User: The target is large ribosomal subunit protein uL18 from Fokinia, possibly just one domain of it: MINRKRRAARTRVRMKLHNKSNRMRMTVFISNCHIYSQVIDDTSGNVLLAASTLSMKADSSSKPNYSNAACAVRLGQEIAKKCKEASIEKIIFDKGAKRYHGVVKAFAESARSSGLDF

The starting design is a 68-residue minibinder: SEEKKQEIIDRAAEAINRNLGTNEPPSPKRIRNYMRSKYQMLQMMYEDGELSPEQIEVYRLLREILSQ

Computed backbone of the complex, before any changes:
């Protein structure tokens, strides 16, 4: 019984590492004023989904800069919703050379809280 | 320059390995697909006027690499 539980746990870890090569990749890019994200299938090179804070400009807000933590949280929710609608649950988060803090962290934590597994 | 192009290719391979938790060189096709998706994002940002000078250089180098 105990050995079976240990074997199952080790198998799940190995399967997760193996399955990472088959996950879609979620990117984040941050400019001076906006945040952009794509969900990409690297085996085909196709961009499956995209979202950006450009759509938030229509709010008639007096804020010209949308590359902040609050907008990052909203974008994380939006990209996660699009992923759910496309039956994408498991992704690899690709922040590039950016540090995991501030806007990047707010985006990622929001997407994770909204149902994405990474 | 060819030196800077090779740096971009090497960084893409490193990013792929970091993302997957692997140490083996990625296939040339996977590296090219990674660069293509980055180029597409940078192209959108370029059209929006949102690229820094450094990002414009990467964008142009990626265009050259991918046209080969």
């Amino acid at each position: 019984m105990i050995n079976r539980k240990r074997r199952a746990a080790r198998t799940r870890v190995r399967m997760k590492l193996h399955n990472k090569s088959n996950r879609m990749r979620m990117t984040v890019f941050i400019s001076n004023c906006h945040i952009y994200s794509q969900v990409i299938d690297d085996t085909s090179g196709n961009v499956l989904l995209a979202a950006s804070t450009l759509s938030m400009k229509a709010d008639s807000s007096s804020k010209p800069n949308y590359s902040n933590a609050a907008c990052a949280v909203r974008l994380g929710q939006e990209i996660a919703k699009k992923c759910k609608e496309a039956s994408i649950e498991k992704i690899i988060f690709d922040k590039g050379a950016k540090r995991y803090h501030g806007v990047v962290k707010a985006f990622a934590e929001s997407a994770r809280s909204s149902g994405l597994d990474f | 320059s060819e030196e800077k192009k090779q740096e971009i290719i090497d960084r893409a391979a490193e990013a792929i390995n970091r993302n997957l938790g692997t140490n083996e060189p990625p296939s040339p096709k996977r590296i090219r697909n990674y660069m293509r998706s980055k180029y597409q994002m940078l192209q959108m940002m370029y059209e929006d006027g949102e690229l820094s000078p450094e990002q414009i250089e990467v964008y142009r180098l990626l265009r050259e690499i991918l046209s080969q």

Where does it sit?

Expert: Its second helix lies across the target's strands, meeting Arg25, Phe29, Tyr36 and Ile40. Its first helix reaches target Lys20, Ser21, Ile92 and Asp94. All structures and binding outcomes here are computed predictions, not assay measurements.

User: Binder Asn19, in the first helix, rests against target Ile92 and Asp94. What does N19Q do?

Expert: It is predicted to impair binding. The model cannot place this variant reliably. Glutamine keeps the amide but adds a carbon, so length may matter here.

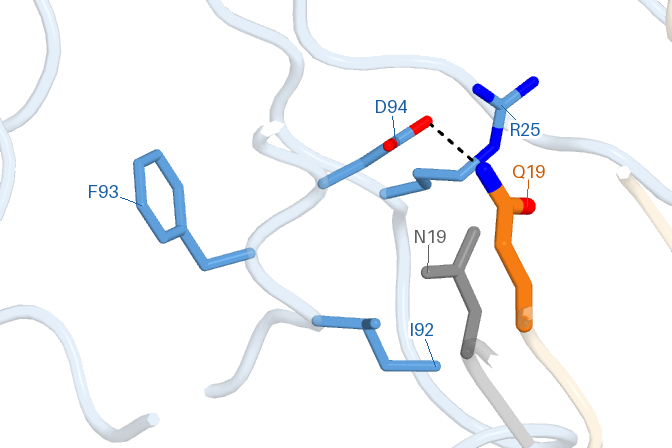
N19Q near target Arg25, Ile92 and Asp94, with the old side chain gray, the new one orange and target residues blue. Here and below, any dashes link polar atoms that lie close in one sampled model; the description keeps to bonds found in a majority of the models.

User: What about R30E with E50L? Binder Arg30 grazes target Ser21 and Thr43, while Glu50, in a loop, hydrogen-bonds to target Ser31 and touches Tyr36.

Expert: The pair is expected to reduce affinity sharply, and no dependable complex emerges. Leucine's side chain cannot hydrogen-bond to Ser31, but the charge reversal at 30 could also be responsible.

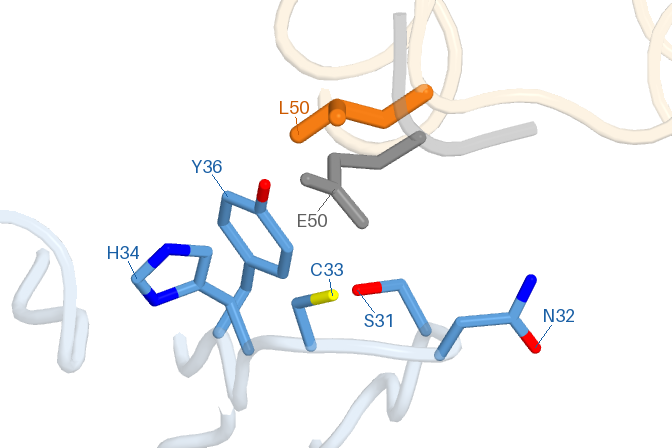
E50L, overlaid on the parent's pose, near target Ser31 and Tyr36.

User: And Q40V with E50D? Besides changing Glu50, this replaces binder Gln40, which brushes target Gln38, Gly45 and Val47.

Expert: This variant is predicted to improve binding and becomes the parent. Val40 settles against target Val47, and Asp50 hydrogen-bonds to both Ser31 and Tyr36. A hydrophobic contact and a shorter acid reaching two hydroxyls both plausibly help, though their effects cannot be separated.

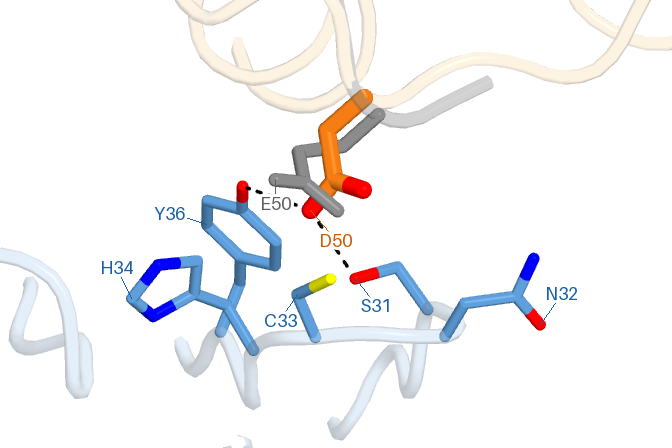
E50D beside target Ser31, His34 and Tyr36.

User: Binder Asn19 now hydrogen-bonds to target Asp94, and loop residue Gly21 has no consistent partner. How do N19V and G21I fare together?

Expert: The binder is far less likely to bind, by the model, and its placement is uncertain. Valine gives up the hydrogen bond, while isoleucine may restrict a loop that needs glycine's flexibility.

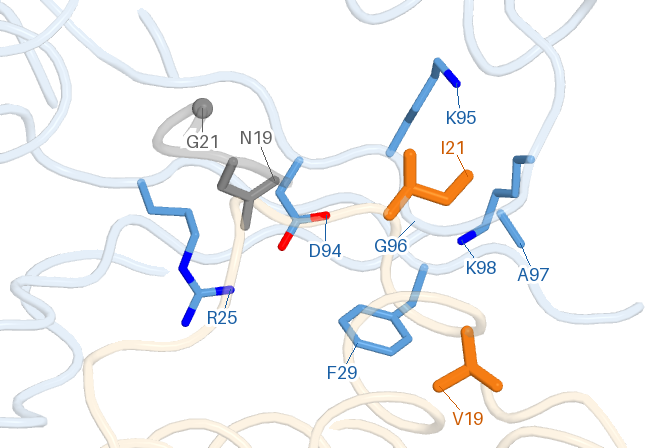
N19V and G21I, overlaid on the parent's pose, near target Arg25, Phe29 and Asp94.

User: Suppose N19L is paired with S37D. Binder Asn19 bonds to target Asp94; Ser37, in the second helix, hydrogen-bonds to target Arg25 and touches Ile40.

Expert: That is predicted to be strongly deleterious, with no trustworthy pose. Leucine cannot replace the amide's bond, and aspartate, although it might pair with Arg25, may be costly to bury beside Ile40.

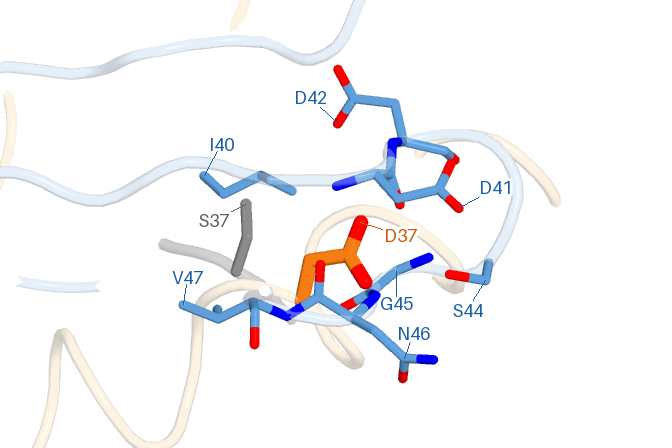
S37D, overlaid on the parent's pose, near target Ile40, Asp42 and Val47.

User: Binder Met45, in the second helix, leans on target Tyr36. What happens with M45L?

Expert: Affinity is expected to fall. Leu45 touches target Phe29 and Tyr36, and binder Asp50 gains contact with Ser31. However, binder Val40, Asp48 and Asp50 lose their packing against target Val47, Leu54 and Tyr36, respectively. Leucine's forked end may nudge the helix out of place.

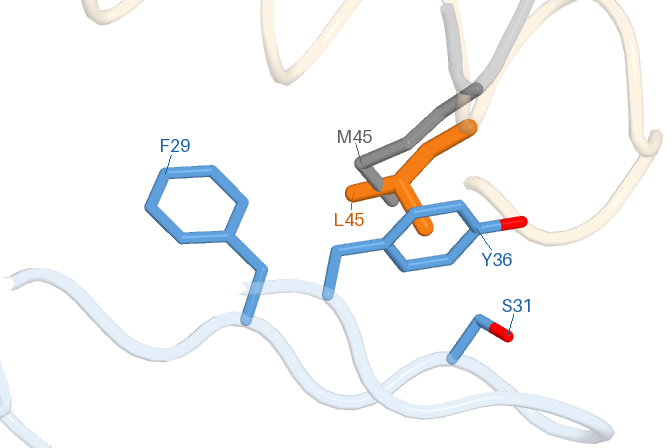
M45L beside target Phe29, Ser31 and Tyr36.

User: Binder Met41, a turn earlier, nestles among target Phe29, Tyr36, Ser37 and Gln38. What about M41R?

Expert: The model predicts severe damage to binding and finds no convincing arrangement. This largely aromatic patch probably suits a flexible, nonpolar chain much better than a buried charge.

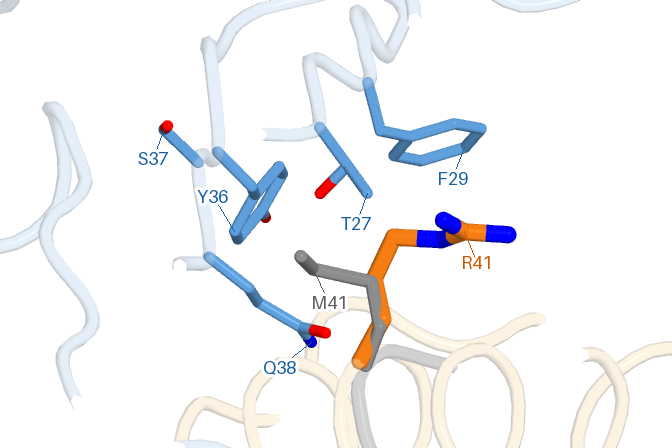
M41R near target Phe29, Tyr36 and Gln38.

User: How about M41W at that patch, together with L20F? Binder Leu20, in the first helix, contacts target Lys20 and Ser21.

Expert: Binding is predicted to be greatly impaired, and the docking is unreliable. Both residues remain hydrophobic, so bulk or shape is the likelier problem, at either position or both.

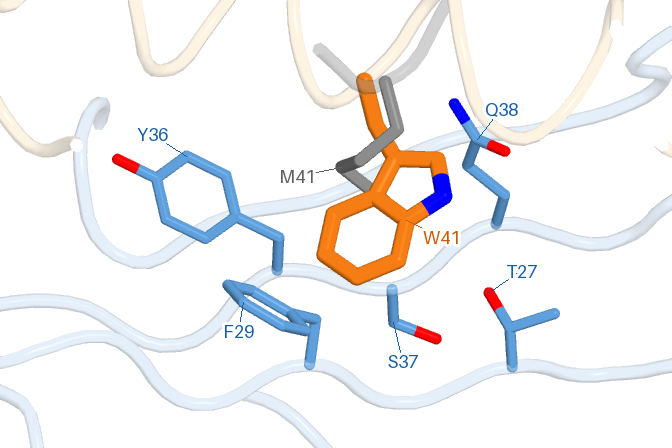
M41W near target Thr27, Phe29 and Tyr36.

User: In the second helix, binder Tyr34 lies against target Arg25, and Met44 against target Tyr36. What do Y34K and M44I do?

Expert: Together they are expected to reduce affinity substantially. The model gives no firm pose. Lysine puts a positive charge where a ring met Arg25, which may cause repulsion, though isoleucine could contribute too.

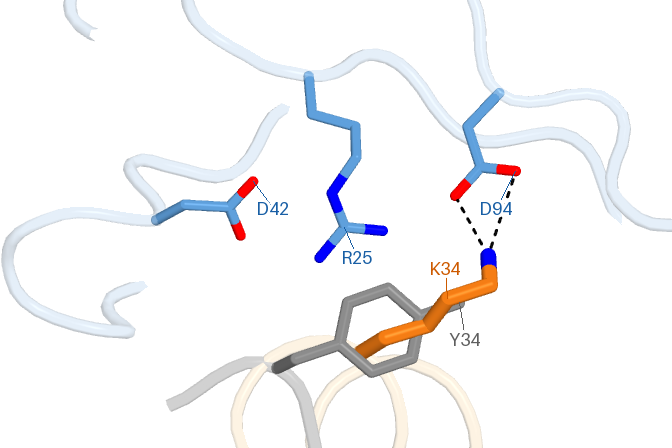
Y34K near target Arg25, Asp42 and Asp94.

User: And L20E with M41T, changing the binder's contacts with target Lys20 and Ser21 and with the Phe29 and Tyr36 patch?

Expert: By the model, this variant is much less likely to bind, and where it would sit is unclear. Glutamate might pair with Lys20, but both mutations remove hydrophobic surface, and threonine may be too short to fill the patch.

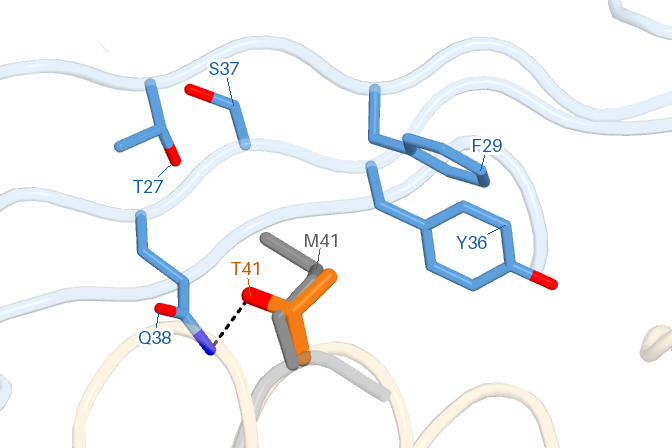
M41T near target Phe29, Tyr36 and Ser37.

User: Binder Asp48, at the end of the second helix, touches target Leu54 and forms a salt bridge with Lys57. What does D48N do?

Expert: It is predicted to be beneficial and is carried forward. Asn48 keeps the Leu54 contact without the salt bridge, and binder Arg36 gains a hydrogen bond to the backbone of target Ser44. Perhaps a neutral amide sits more comfortably beside leucine, and the exposed salt bridge is worth little.

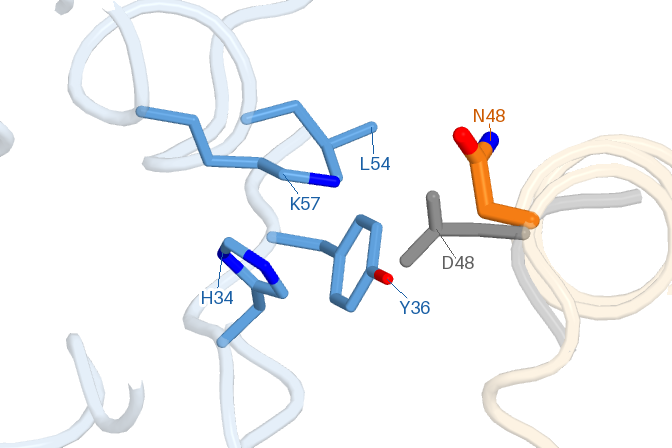
D48N beside target Leu54 and Lys57.

User: In this parent, binder Met45 touches target Phe29 and Tyr36. How does M45V compare?

Expert: It is expected to enhance affinity, making it the new parent. Val45 keeps both contacts. Binder Tyr34 gains a hydrogen bond to target Asp94, Leu42 reaches target Phe29, and Asp50 shifts its packing from Tyr36 to Ser31. Binder Asn33 and Arg36 lose contact with target Ser44. The smaller side chain may let the helix seat more closely.

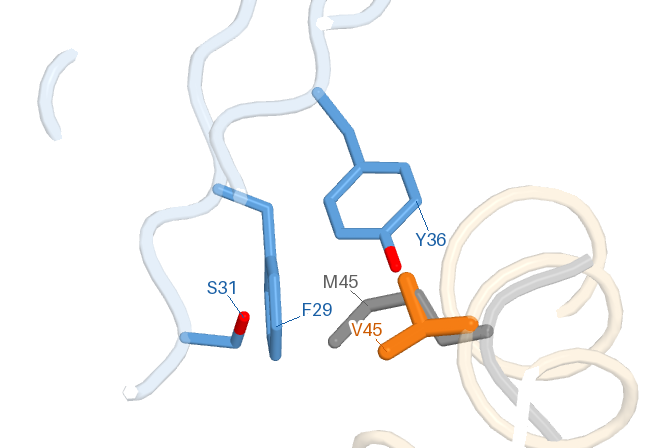
M45V beside target Phe29, Ser31 and Tyr36.

User: What if binder Val45, against those same two rings, grows by one carbon with V45I?

Expert: That is predicted to be deleterious. Ile45 still touches both, but binder Asp50 loses its packing against target Ser31. Taken with leucine and methionine, this suggests that valine's size fits best.

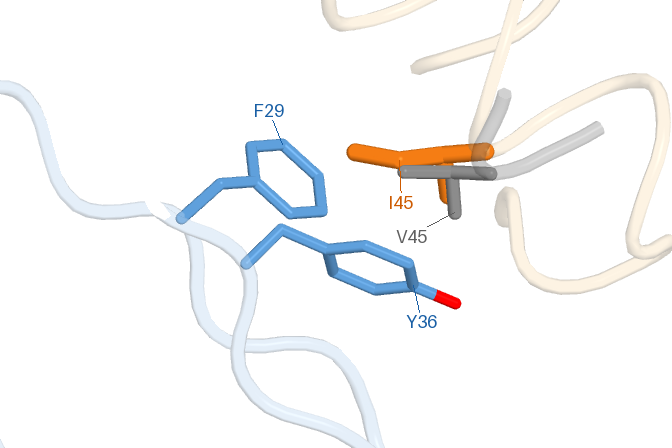
V45I beside target Phe29 and Tyr36.

User: Binder Asp50 hydrogen-bonds to target Ser31 and Tyr36. What is the effect of D50V?

Expert: A large loss of affinity is expected, and the model cannot settle on a complex. Valine's side chain can bond with neither hydroxyl, so this single mutation suggests that those bonds anchor the loop.

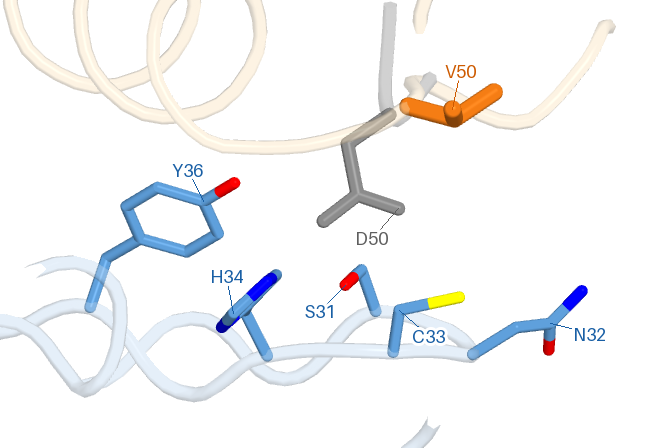
D50V, overlaid on the parent's pose, near target Ser31 and Tyr36.

User: What about N19W with N48I? Binder Asn19 touches target Ile92 and bonds to Asp94, while Asn48 touches target Leu54.

Expert: The combination is predicted to be highly damaging. The binder shifts, with Trp19 meeting target Phe29 and Ile48 touching Tyr36 and Leu54. Binder Asp50 and Gln55 find new hydrogen bonds to the target backbone, but Arg30 leaves target Asp42, and Asn33 loses its bonds to Asp42 and Thr43. The new contacts apparently cannot make up for the original ones.

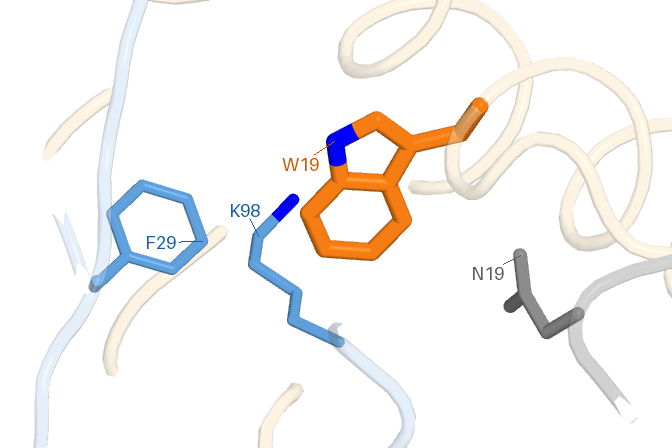
N19W near target Phe29 and Lys98, with the parent laid onto the new pose.

User: Binder Arg36, in the second helix, only skims target Ser44 and Gly45. And R36Y?

Expert: It is predicted to be neutral, and the parent stays. The new tyrosine just brushes target Gly45, so this position is probably too peripheral to matter much.

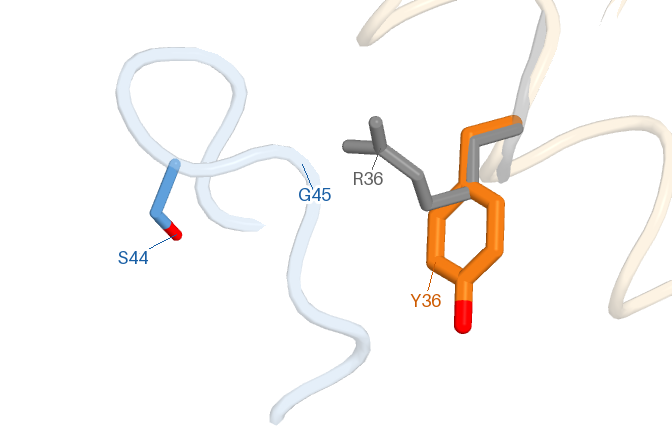
R36Y near target Ser44 and Gly45.

User: How do R30N and N33T fare? Binder Arg30 contacts target Asp42; Asn33 hydrogen-bonds to the backbone of target Asp42 and Thr43 and touches Gly45.

Expert: They are predicted to impair binding severely. The pose moves, Asn30 has no lasting partner, and Thr33 keeps only Gly45. Binder Asn19 also loses target Ile92 and Asp94. The shorter side chains probably release this target loop, though neither can be blamed alone.

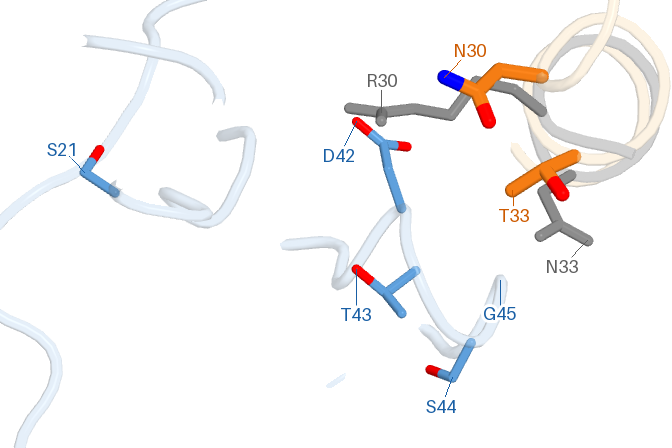
R30N and N33T near target Asp42, Thr43 and Gly45.

User: What does N19R do, given that binder Asn19 touches target Ile92 and hydrogen-bonds to Asp94?

Expert: The variant is less likely to bind, by the model. Arg19 forms a salt bridge with Asp94 but leaves Ile92. Binder Tyr34 loses its own bond to Asp94, and Arg30 loses target Asp42. As with glutamine, the longer chain may fit poorly, even with a complementary charge.

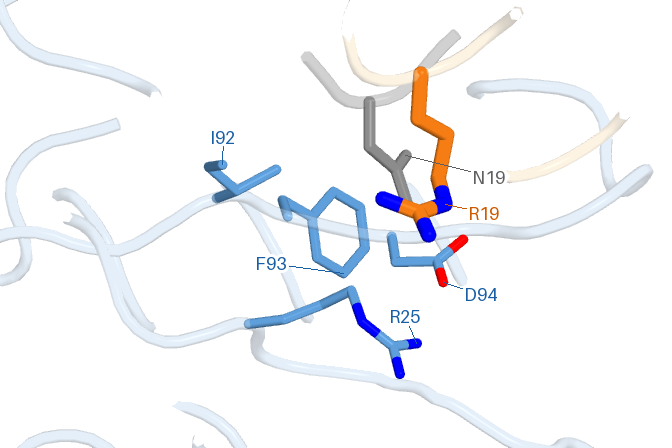
N19R beside target Arg25, Ile92 and Asp94.

User: Which design is best overall?

Expert: The one carrying Q40V, M45V, D48N and E50D. It is predicted to bind far better than the starting design, with a confidently modelled interface.

Its sequence is: SEEKKQEIIDRAAEAINRNLGTNEPPSPKRIRNYMRSKYVMLQMVYENGDLSPEQIEVYRLLREILSQ

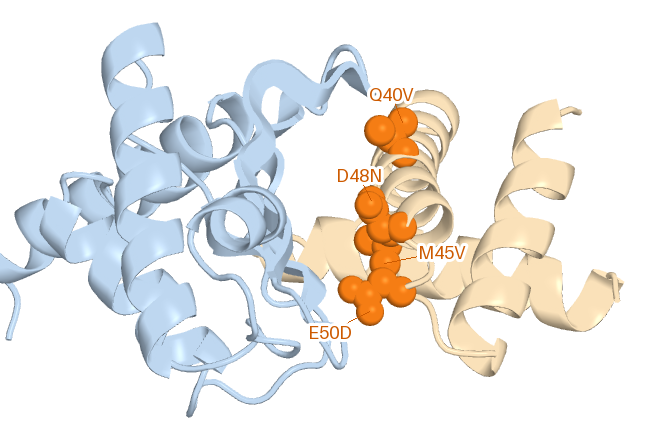
The final complex, with the target pale blue, the binder pale orange and side chains that differ from the start as orange spheres.

User: What does this target want from a binder?

Expert: The predictions favor a closely fitting hydrophobic face over target Phe29 and Tyr36: flexible Met41 and small Val45, supported by binder Leu42 and Met44. At the edges, binder Val40 meets target Val47, and Leu20 meets target Lys20.

Around that face, they favor mostly short polar side chains. Binder Asn19 bonds to target Asp94, Asn33 to the backbone of Asp42 and Thr43, Ser37 to Arg25, and Asp50 to Ser31 and Tyr36. Binder Tyr34 spans target Arg25 and Asp94, and neutral Asn48 is preferred to aspartate beside target Leu54. The evidence for binder positions 20, 30, 33, 34, 37, 40 and 44 is less direct, since they change only in paired mutations.

The predictions argue against longer side chains at binder position 19, arginine at 41, extra bulk at 45 and a nonpolar residue at 50. A salt bridge alone does not justify a choice here: fit and well-placed hydrogen bonds appear to count for more.